Side-chain changes at the interface of a minibinder with a GntR-type protein

The surface covered by the binder lay across the helices of an HTH gntR-type domain-containing protein from Micromonosporaceae and extended onto neighboring strands and loops. It offered a largely nonpolar patch, several arginines and stretches of backbone available for hydrogen bonding. The binder was a helical minibinder of 94 residues. All structures and effects on binding described here were computed, not measured, with each outcome reflecting how a structure prediction model judged the interface.

Target sequence: MLDHQSGVPAWRQVADHLRGRIAAGDWPAGALISPTLRLMDEYGVGAATVRRAVRALQADGLVDYQHGIGIRVREPGTLRQVPVPRGCRTRARMPTAEERAEFGLADGVPVLVVMAGDLVKGVYPSDQVELVSR

Starting binder sequence: MRITVDEMFAVLKRVYERNKERYFEELRKKNPDPEAIEQLREDARPFREEMARQQEEEIARYDLTPEQLEDFEYLKDDIYAFMLEEFKERRRRR

Folding the sequences together gives this model.
Amino acid sequence: MLDHQSGVPAWRQVADHLRGRIAAGDWPAGALISPTLRLMDEYGVGAATVRRAVRALQADGLVDYQHGIGIRVREPGTLRQVPVPRGCRTRARMPTAEERAEFGLADGVPVLVVMAGDLVKGVYPSDQVELVSR
Amino acid sequence: MRITVDEMFAVLKRVYERNKERYFEELRKKNPDPEAIEQLREDARPFREEMARQQEEEIARYDLTPEQLEDFEYLKDDIYAFMLEEFKERRRRR
């Protein structure tokens, strides 16, 4: 049940509750979580709130979006899949000090850089992500 | 023209609601085993594709940000997953 008087945004409360359900085994590793419409009904929130909560779980590495299928609880030891748009180049380089701290990278672990021409589209930790062709 | 995520979802859901009775009737004629989820998805593929085309047509007049484009793809898949769950629930009630 959401607490609208707490000062904590609804999406964060939903995200925290979903984290608890994953930890409790309501959805085991590899399972699909409930669709957005079900979660909207369960929590009494709109699609934007659910979507933002799920994005937070994705950012935490707890779930992955599997295109055409749904949101799946991450299997331990699997890499987060990041799609690379057609026409983009990818390269590896050593991280800056800021990137190393941000991603928690060990020494010697490079970042993966996705580029459209000379424009950087994204920078990803190589030990946490695999790039997937589109 | 701009749109919110909640408005986008309402559009996607309206397309689903408009079509679902026809989709369920046609899917029932194929008599899929609702417990064989991969077979169910394959049997429902033409309906997923038609629904997606209608949803894309309805949303085409809006200017989506890159983040909203990701939300749109995600929510289309989400509505489809919900459709399959509703189909299975209806089969159990019979």

The binder's first helix placed Asp6 against the backbone of target Ala47 and Ala48, and Phe9 among target Thr36, Leu37, Met40 and Ala47. Its third helix supplied most of the other contacts, including the rings of Tyr74 and Phe82 and acidic side chains facing target Arg38, Arg51 and Arg55. Each candidate was made from, and compared with, the best design so far, which was initially this starting design.

The first candidate combined D78V, A81K and E89Y, and predicted binding was reduced. Binder Asp78 had hydrogen-bonded to both the side chain and backbone of target Thr36, whereas valine could only rest against Thr36 and Leu37. Tyrosine at binder position 89 gave up the salt bridge to target Arg38. Binder Lys81 gained a hydrogen bond to the backbone of target Ile69, and the binder shifted on the surface. The lost polar pairings probably outweighed this gain, although no change was isolated.

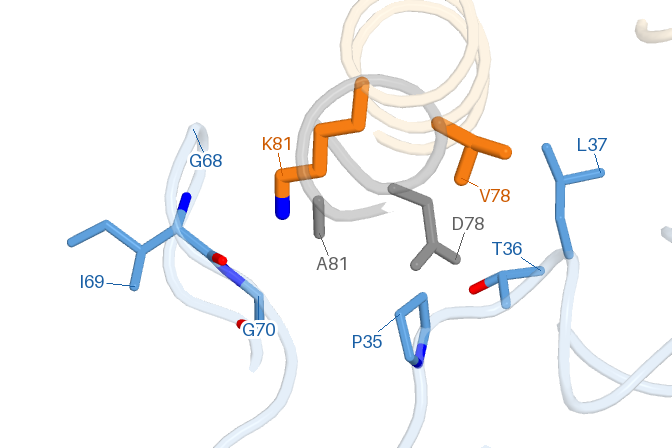
D78V and A81K near target Pro35, Thr36, Leu37 and Ile69, with old side chains in gray, new ones in orange and target residues in blue. Throughout, dashed lines are the polar contacts of just the one model drawn; only those that persist from model to model count as bonds in the text.

K13G, R48I and F82L together gave much weaker predicted binding. Glycine removed the contact of binder Lys13 with target Leu37 and may also have loosened the first helix. Binder Leu82 reached only Leu37, where phenylalanine had covered target Pro35 and Arg38 as well, and the salt bridge from binder Glu89 to Arg38 disappeared. Binder Arg48 had only a marginal contact to lose. The penalty could not be divided among the three changes.

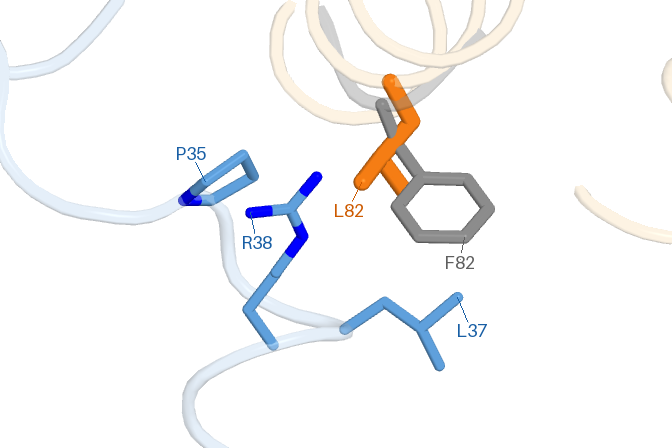
F82L beside target Pro35, Leu37 and Arg38.

A candidate carrying F9L, E70W and Y74F was strongly disfavored by the calculation. The model could not place it reliably, so only the former contacts offered clues. The changes shrank a side chain on the nonpolar patch, removed an acid paired with target Arg55 and deleted the hydroxyl that had bonded to target Thr36. Any of these could have contributed.

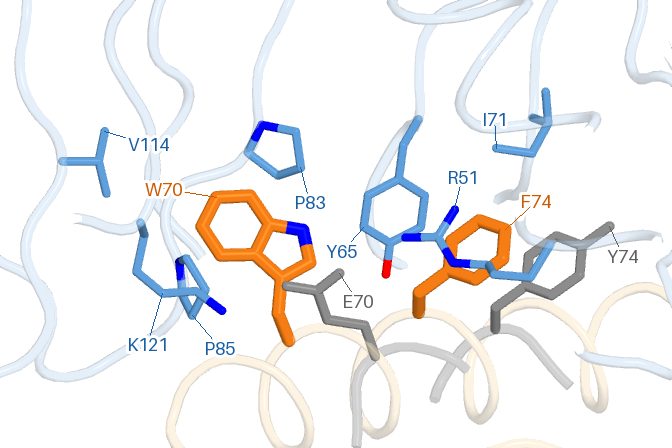
Y74F and E70W, shown with target residues including Arg51, Tyr65 and Ile71.

The single change D6M lowered predicted affinity sharply. Binder Asp6 had accepted hydrogen bonds from the backbone of target Ala47 and Ala48, at the beginning of a helix. Backbone amides in such a place lack partners within the helix and are well suited to a carboxylate. Methionine could not fill that role, which plausibly explained why the model found no dependable arrangement for the complex.

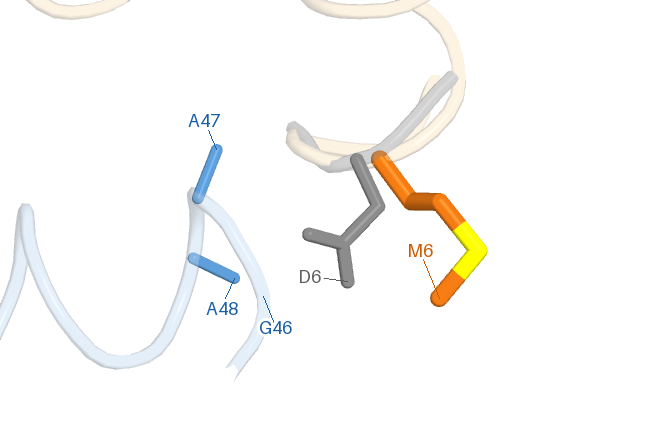
D6M near target Gly46, Ala47 and Ala48, with the variant superimposed on the earlier design's pose.

With D77S and F82E, predicted binding was weaker. Binder Ser77 retained the aspartate's hydrogen bonds to target Tyr65 and the Gly68 backbone but lost the one to His67. Binder Glu82 formed a salt bridge with target Arg38 and still touched Leu37, though it left Pro35. Elsewhere, binder Tyr74 drew away from target Tyr65, and binder Arg41 approached the like-charged target Arg72. The new salt bridge apparently did not make up for these costs.

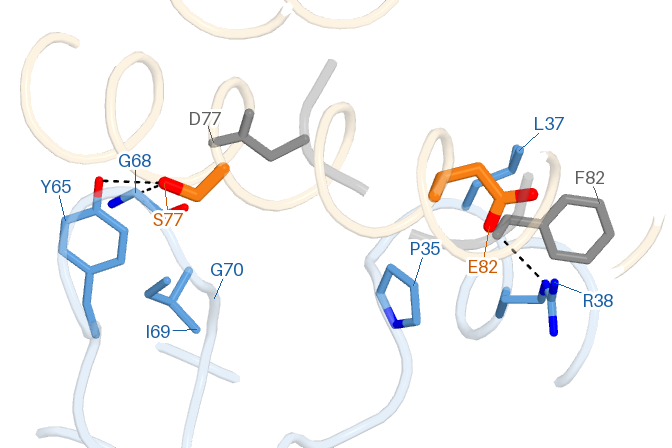
D77S and F82E with target Pro35, Leu37, Arg38, Tyr65 and Gly68.

E73K left predicted binding essentially unchanged and was not retained. Binder Glu73 had made a backbone hydrogen bond with target Tyr65, while lysine merely grazed that residue. Tolerance of a full charge reversal suggested that this side chain contributed little.

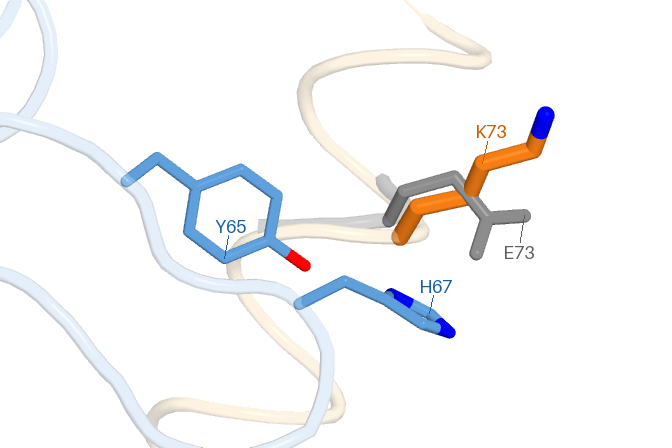
E73K beside target Tyr65 and His67.

Pairing E73A with D77L reduced predicted binding. Binder Ala73 made no lasting contact. Binder Leu77 still lay against target Tyr65 and Gly68, but the aspartate's hydrogen bonds were gone, as was the bond from binder Asp78 to the target Thr36 backbone. Since position 73 had tolerated lysine, the likelier cause was the nonpolar side chain at position 77, which occupied the space without satisfying its polar neighbors.

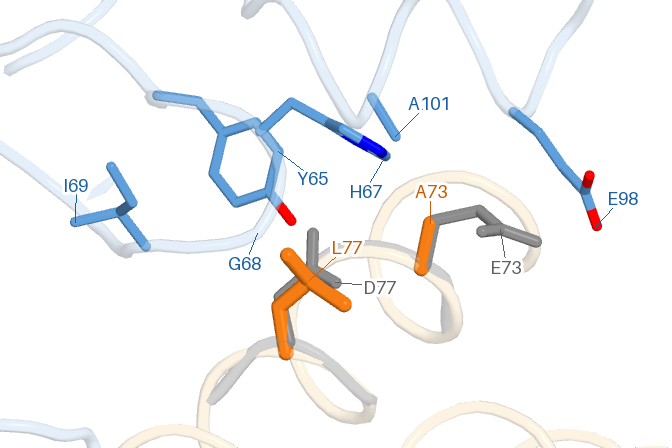
D77L and E73A with target Tyr65, His67, Gly68 and Ile69, the old binder superimposed on the new pose.

Predicted affinity was far lower for the combination of D6Q, Y74F and A81M. Binder Gln6 kept hydrogen bonds to the backbone of target Ala47 and Ala48, but carried no charge. Binder Phe74 preserved the ring contacts and lost the bond to target Thr36, while binder Met81 added packing against target Leu32, Ser34 and Pro35. The contacts alone did not account for so large a decline, although a neutral amide may have suited the start of the target helix less well than a carboxylate.

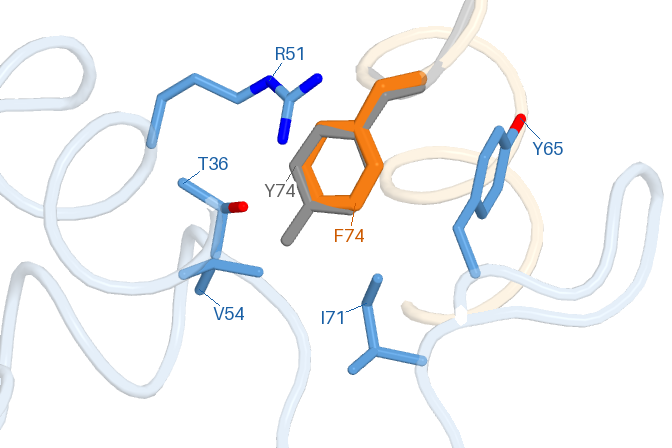
Y74F among target Thr36, Arg51, Val54, Tyr65 and Ile71.

D6Y, E73I and D78F, introduced together, were heavily disfavored by the calculation, and the binder's position became uncertain. Binder Asp6 and Asp78 had both bonded directly to target backbone. Bulky aromatic rings at these positions probably removed those bonds and obstructed close approach, but there were no trustworthy new contacts to confirm it.

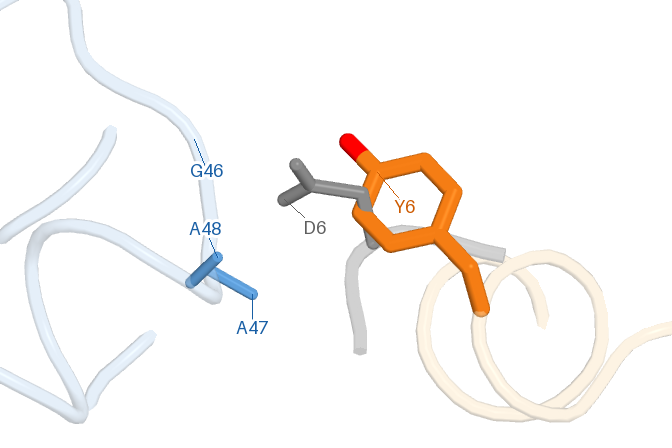
D6Y near target Gly46, Ala47 and Ala48, with the variant overlaid on the earlier design's pose.

The candidate with Y74F and F82H had weaker predicted binding. Binder Phe74 again lacked the hydrogen bond to target Thr36. Binder His82 touched target Pro35 but no longer Leu37 or Arg38, suggesting that a smaller, more polar ring covered this patch poorly. Either change could have been responsible, and the starting design remained the best design so far.

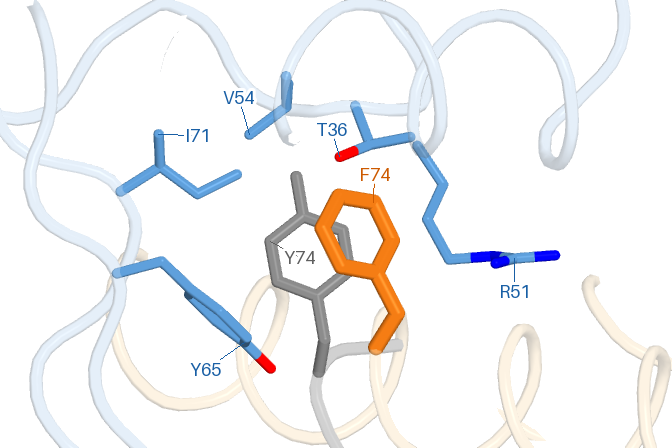
Y74F with target Thr36, Arg51, Val54, Tyr65 and Ile71 around it.

F9M and E85L together improved predicted binding. Binder Met9 met the same target residues as phenylalanine had, namely Thr36, Leu37, Met40 and Ala47. Binder Leu85 settled against target Pro35 and Arg38, which glutamate had scarcely reached. Binder Val5 and Ile79 also gained contacts with target Ala47 and Leu37, respectively. Fuller nonpolar coverage was a reasonable explanation, though neither change could be credited alone. Both were carried forward.

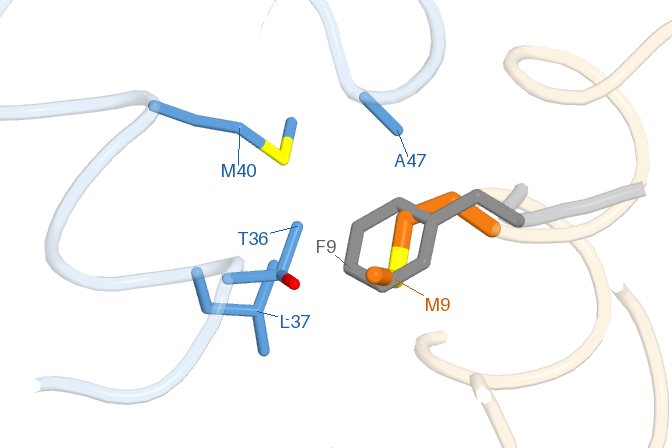
F9M among target Thr36, Leu37, Met40 and Ala47.

On this new background, F82L alone raised predicted affinity and joined the best design so far. Leucine now reached target Pro35, Leu37 and Arg38, just as phenylalanine had. The contacts did not explain the gain, since several were lost elsewhere, including the salt bridge from binder Glu70 to target Arg55. Leucine may have fitted more comfortably beside binder Leu85, one helical turn away. The earlier decline with F82L therefore probably reflected its companion changes or its different surroundings.

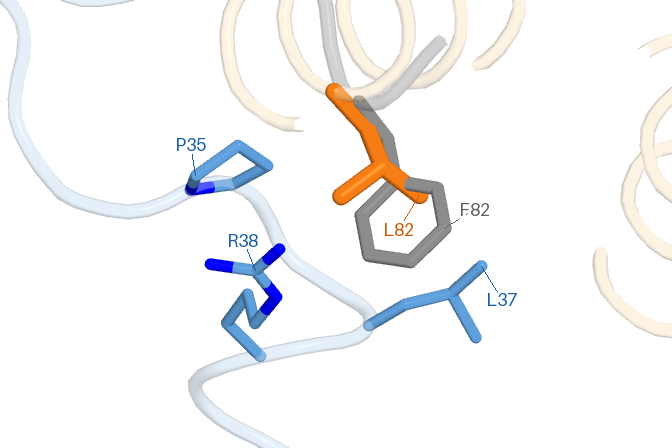
F82L against target Pro35, Leu37 and Arg38.

Y74F was next made by itself, and predicted binding was reduced. Both rings lay against target Arg51, Tyr65 and Ile71. In the best design so far, binder Tyr74 no longer showed a steady hydrogen bond to target Thr36, so loss of that bond could not simply be blamed. The comparison isolated a preference for the hydroxyl, but the contacts left its basis unresolved.

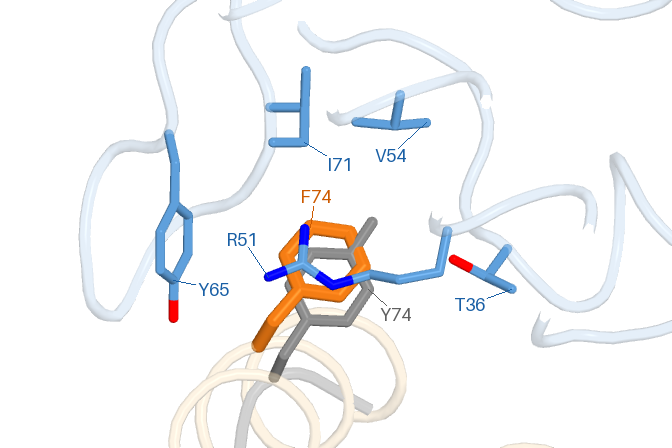
Y74F near target Thr36, Arg51, Val54, Tyr65 and Ile71.

The calculation disfavored Y74F combined with D77S. The ring contacts at binder position 74 persisted, while binder Ser77 kept the bond to the target Gly68 backbone and lost the one to Tyr65. Serine thus seemed an incomplete substitute for aspartate, although Y74F alone could have accounted for the outcome.

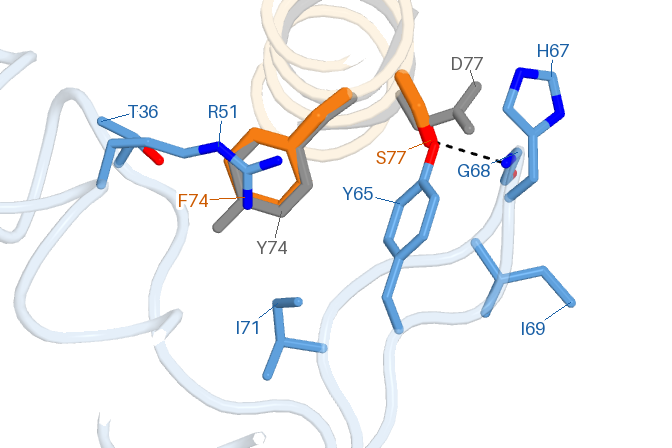
Y74F and D77S with target Arg51, Tyr65, His67, Gly68 and Ile71.

R61P with Y74F gave lower predicted affinity. Binder position 61 lay in a loop and did not engage the target as either arginine or proline, and binder Phe74 kept the tyrosine's packing partners. The result was consistent with the cost of removing the hydroxyl and said little about the proline.

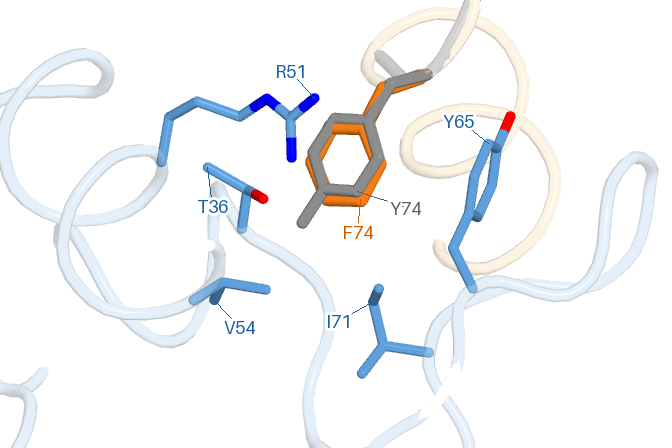
Y74F alongside target Thr36, Arg51, Val54, Tyr65 and Ile71.

For M9Y, I59M and L75F, predicted binding was stronger. Binder Tyr9 maintained packing against target Thr36, Met40 and Ala47, and exchanged packing on Leu37 for a hydrogen bond to its backbone. Binder Leu75 had only brushed target Thr36, whereas phenylalanine lay against target Arg51, whose flat, charged end group can pair well with an aromatic ring. Binder Asp6 also recovered its bond to the target Ala48 backbone. Binder position 59 made no stable contact before or after, so the other two changes were the likelier contributors, although none was tested separately. All three were carried forward.

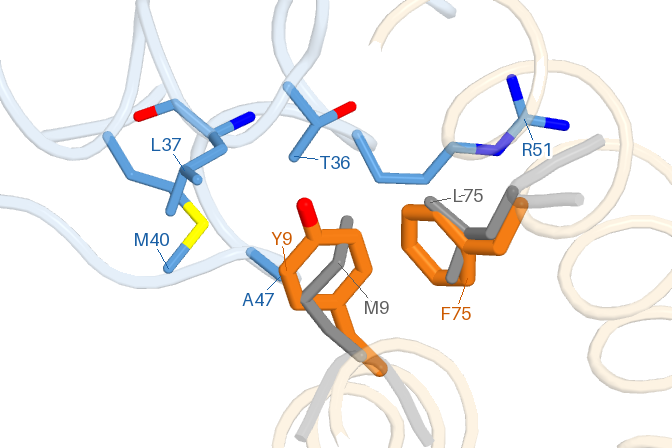
M9Y and L75F with target Thr36, Leu37, Met40, Ala47 and Arg51.

V5Y, D6Y and D71Q greatly reduced predicted binding, leaving no reliable model of the complex. Binder Val5 and Asp6 had fitted closely against target Ala48, where two tyrosines were probably too bulky. Glutamine also removed the charge through which binder Asp71 had paired with target Arg51 and Arg55. The outcome matched those of the other candidates that replaced Asp6.

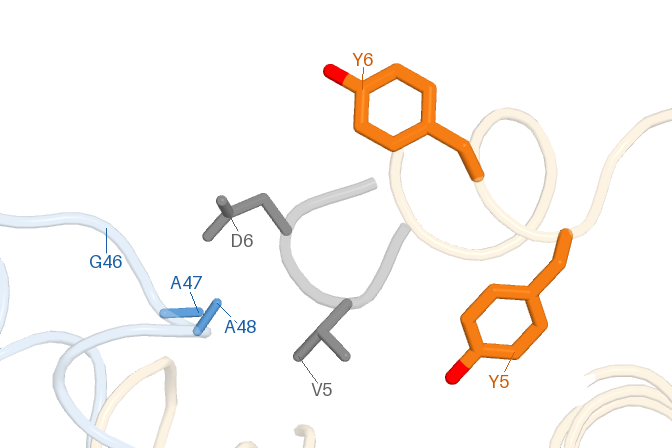
D6Y and V5Y near target Gly46, Ala47 and Ala48, with the variant placed on the earlier design's pose.

A candidate bearing R41Y, R48L and E73S was disfavored by the calculation. Binder Tyr41 stayed against target Ile69, added a hydrogen bond to its backbone and removed a positive charge near target Arg72. Binder Ser73 kept the backbone bond with target Tyr65, and binder Leu48 lost only a glancing contact with target Gly68. These seemingly benign contacts did not explain the decline, which might have arisen within the binder's own helices.

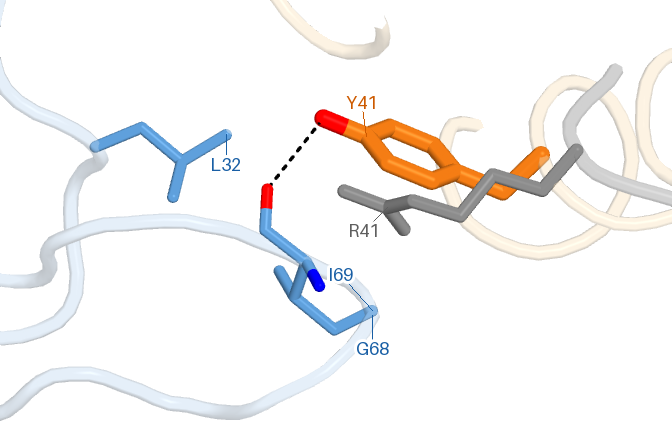
R41Y beside target Leu32, Gly68 and Ile69.

The best design overall was the one obtained with M9Y, I59M and L75F. It differed from the start by F9Y, I59M, L75F, F82L and E85L. Its predicted binding was much stronger than that of the starting design, and its interface was modelled with confidence.

Final binder sequence: MRITVDEMYAVLKRVYERNKERYFEELRKKNPDPEAIEQLREDARPFREEMARQQEEEMARYDLTPEQLEDFEYFKDDIYALMLLEFKERRRRR

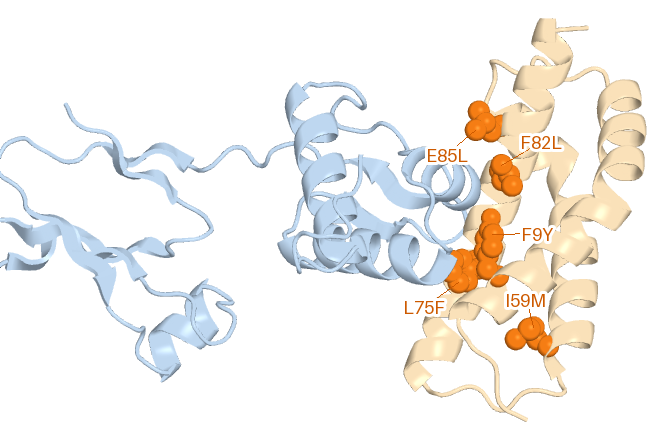
The whole final complex, with the target in pale blue, the binder in pale orange and the side chains that differ from the start as orange spheres.

Taken together, the predictions favored a binder that held the target's exposed backbone with short acidic side chains. The clearest case was binder Asp6, facing target Ala47 and Ala48, since every candidate that replaced it fared far worse. Binder Asp78 at target Thr36, and binder Asp77 at target Tyr65 and Gly68, appeared to serve similar roles, although they were changed only in combinations. Binder position 74 called for tyrosine over phenylalanine, even when their contacts looked alike.

Around these anchors, the favored design placed leucines at binder positions 82 and 85 over target Pro35, Leu37 and Arg38. It had a tyrosine at binder position 9 that both packed and hydrogen-bonded, and a phenylalanine at binder position 75 against target Arg51. Of these, only Leu82 was supported by an isolated change. Binder Glu70, Asp71, Glu86 and Glu89 complemented the target's arginines, while position 73 tolerated charge reversal. The predictions argued against bulky or neutral replacements for the anchoring aspartates, against removing the Tyr74 hydroxyl and, less certainly, against polar residues at position 82. They favored adding nonpolar contact beside the polar anchors while leaving the anchors intact.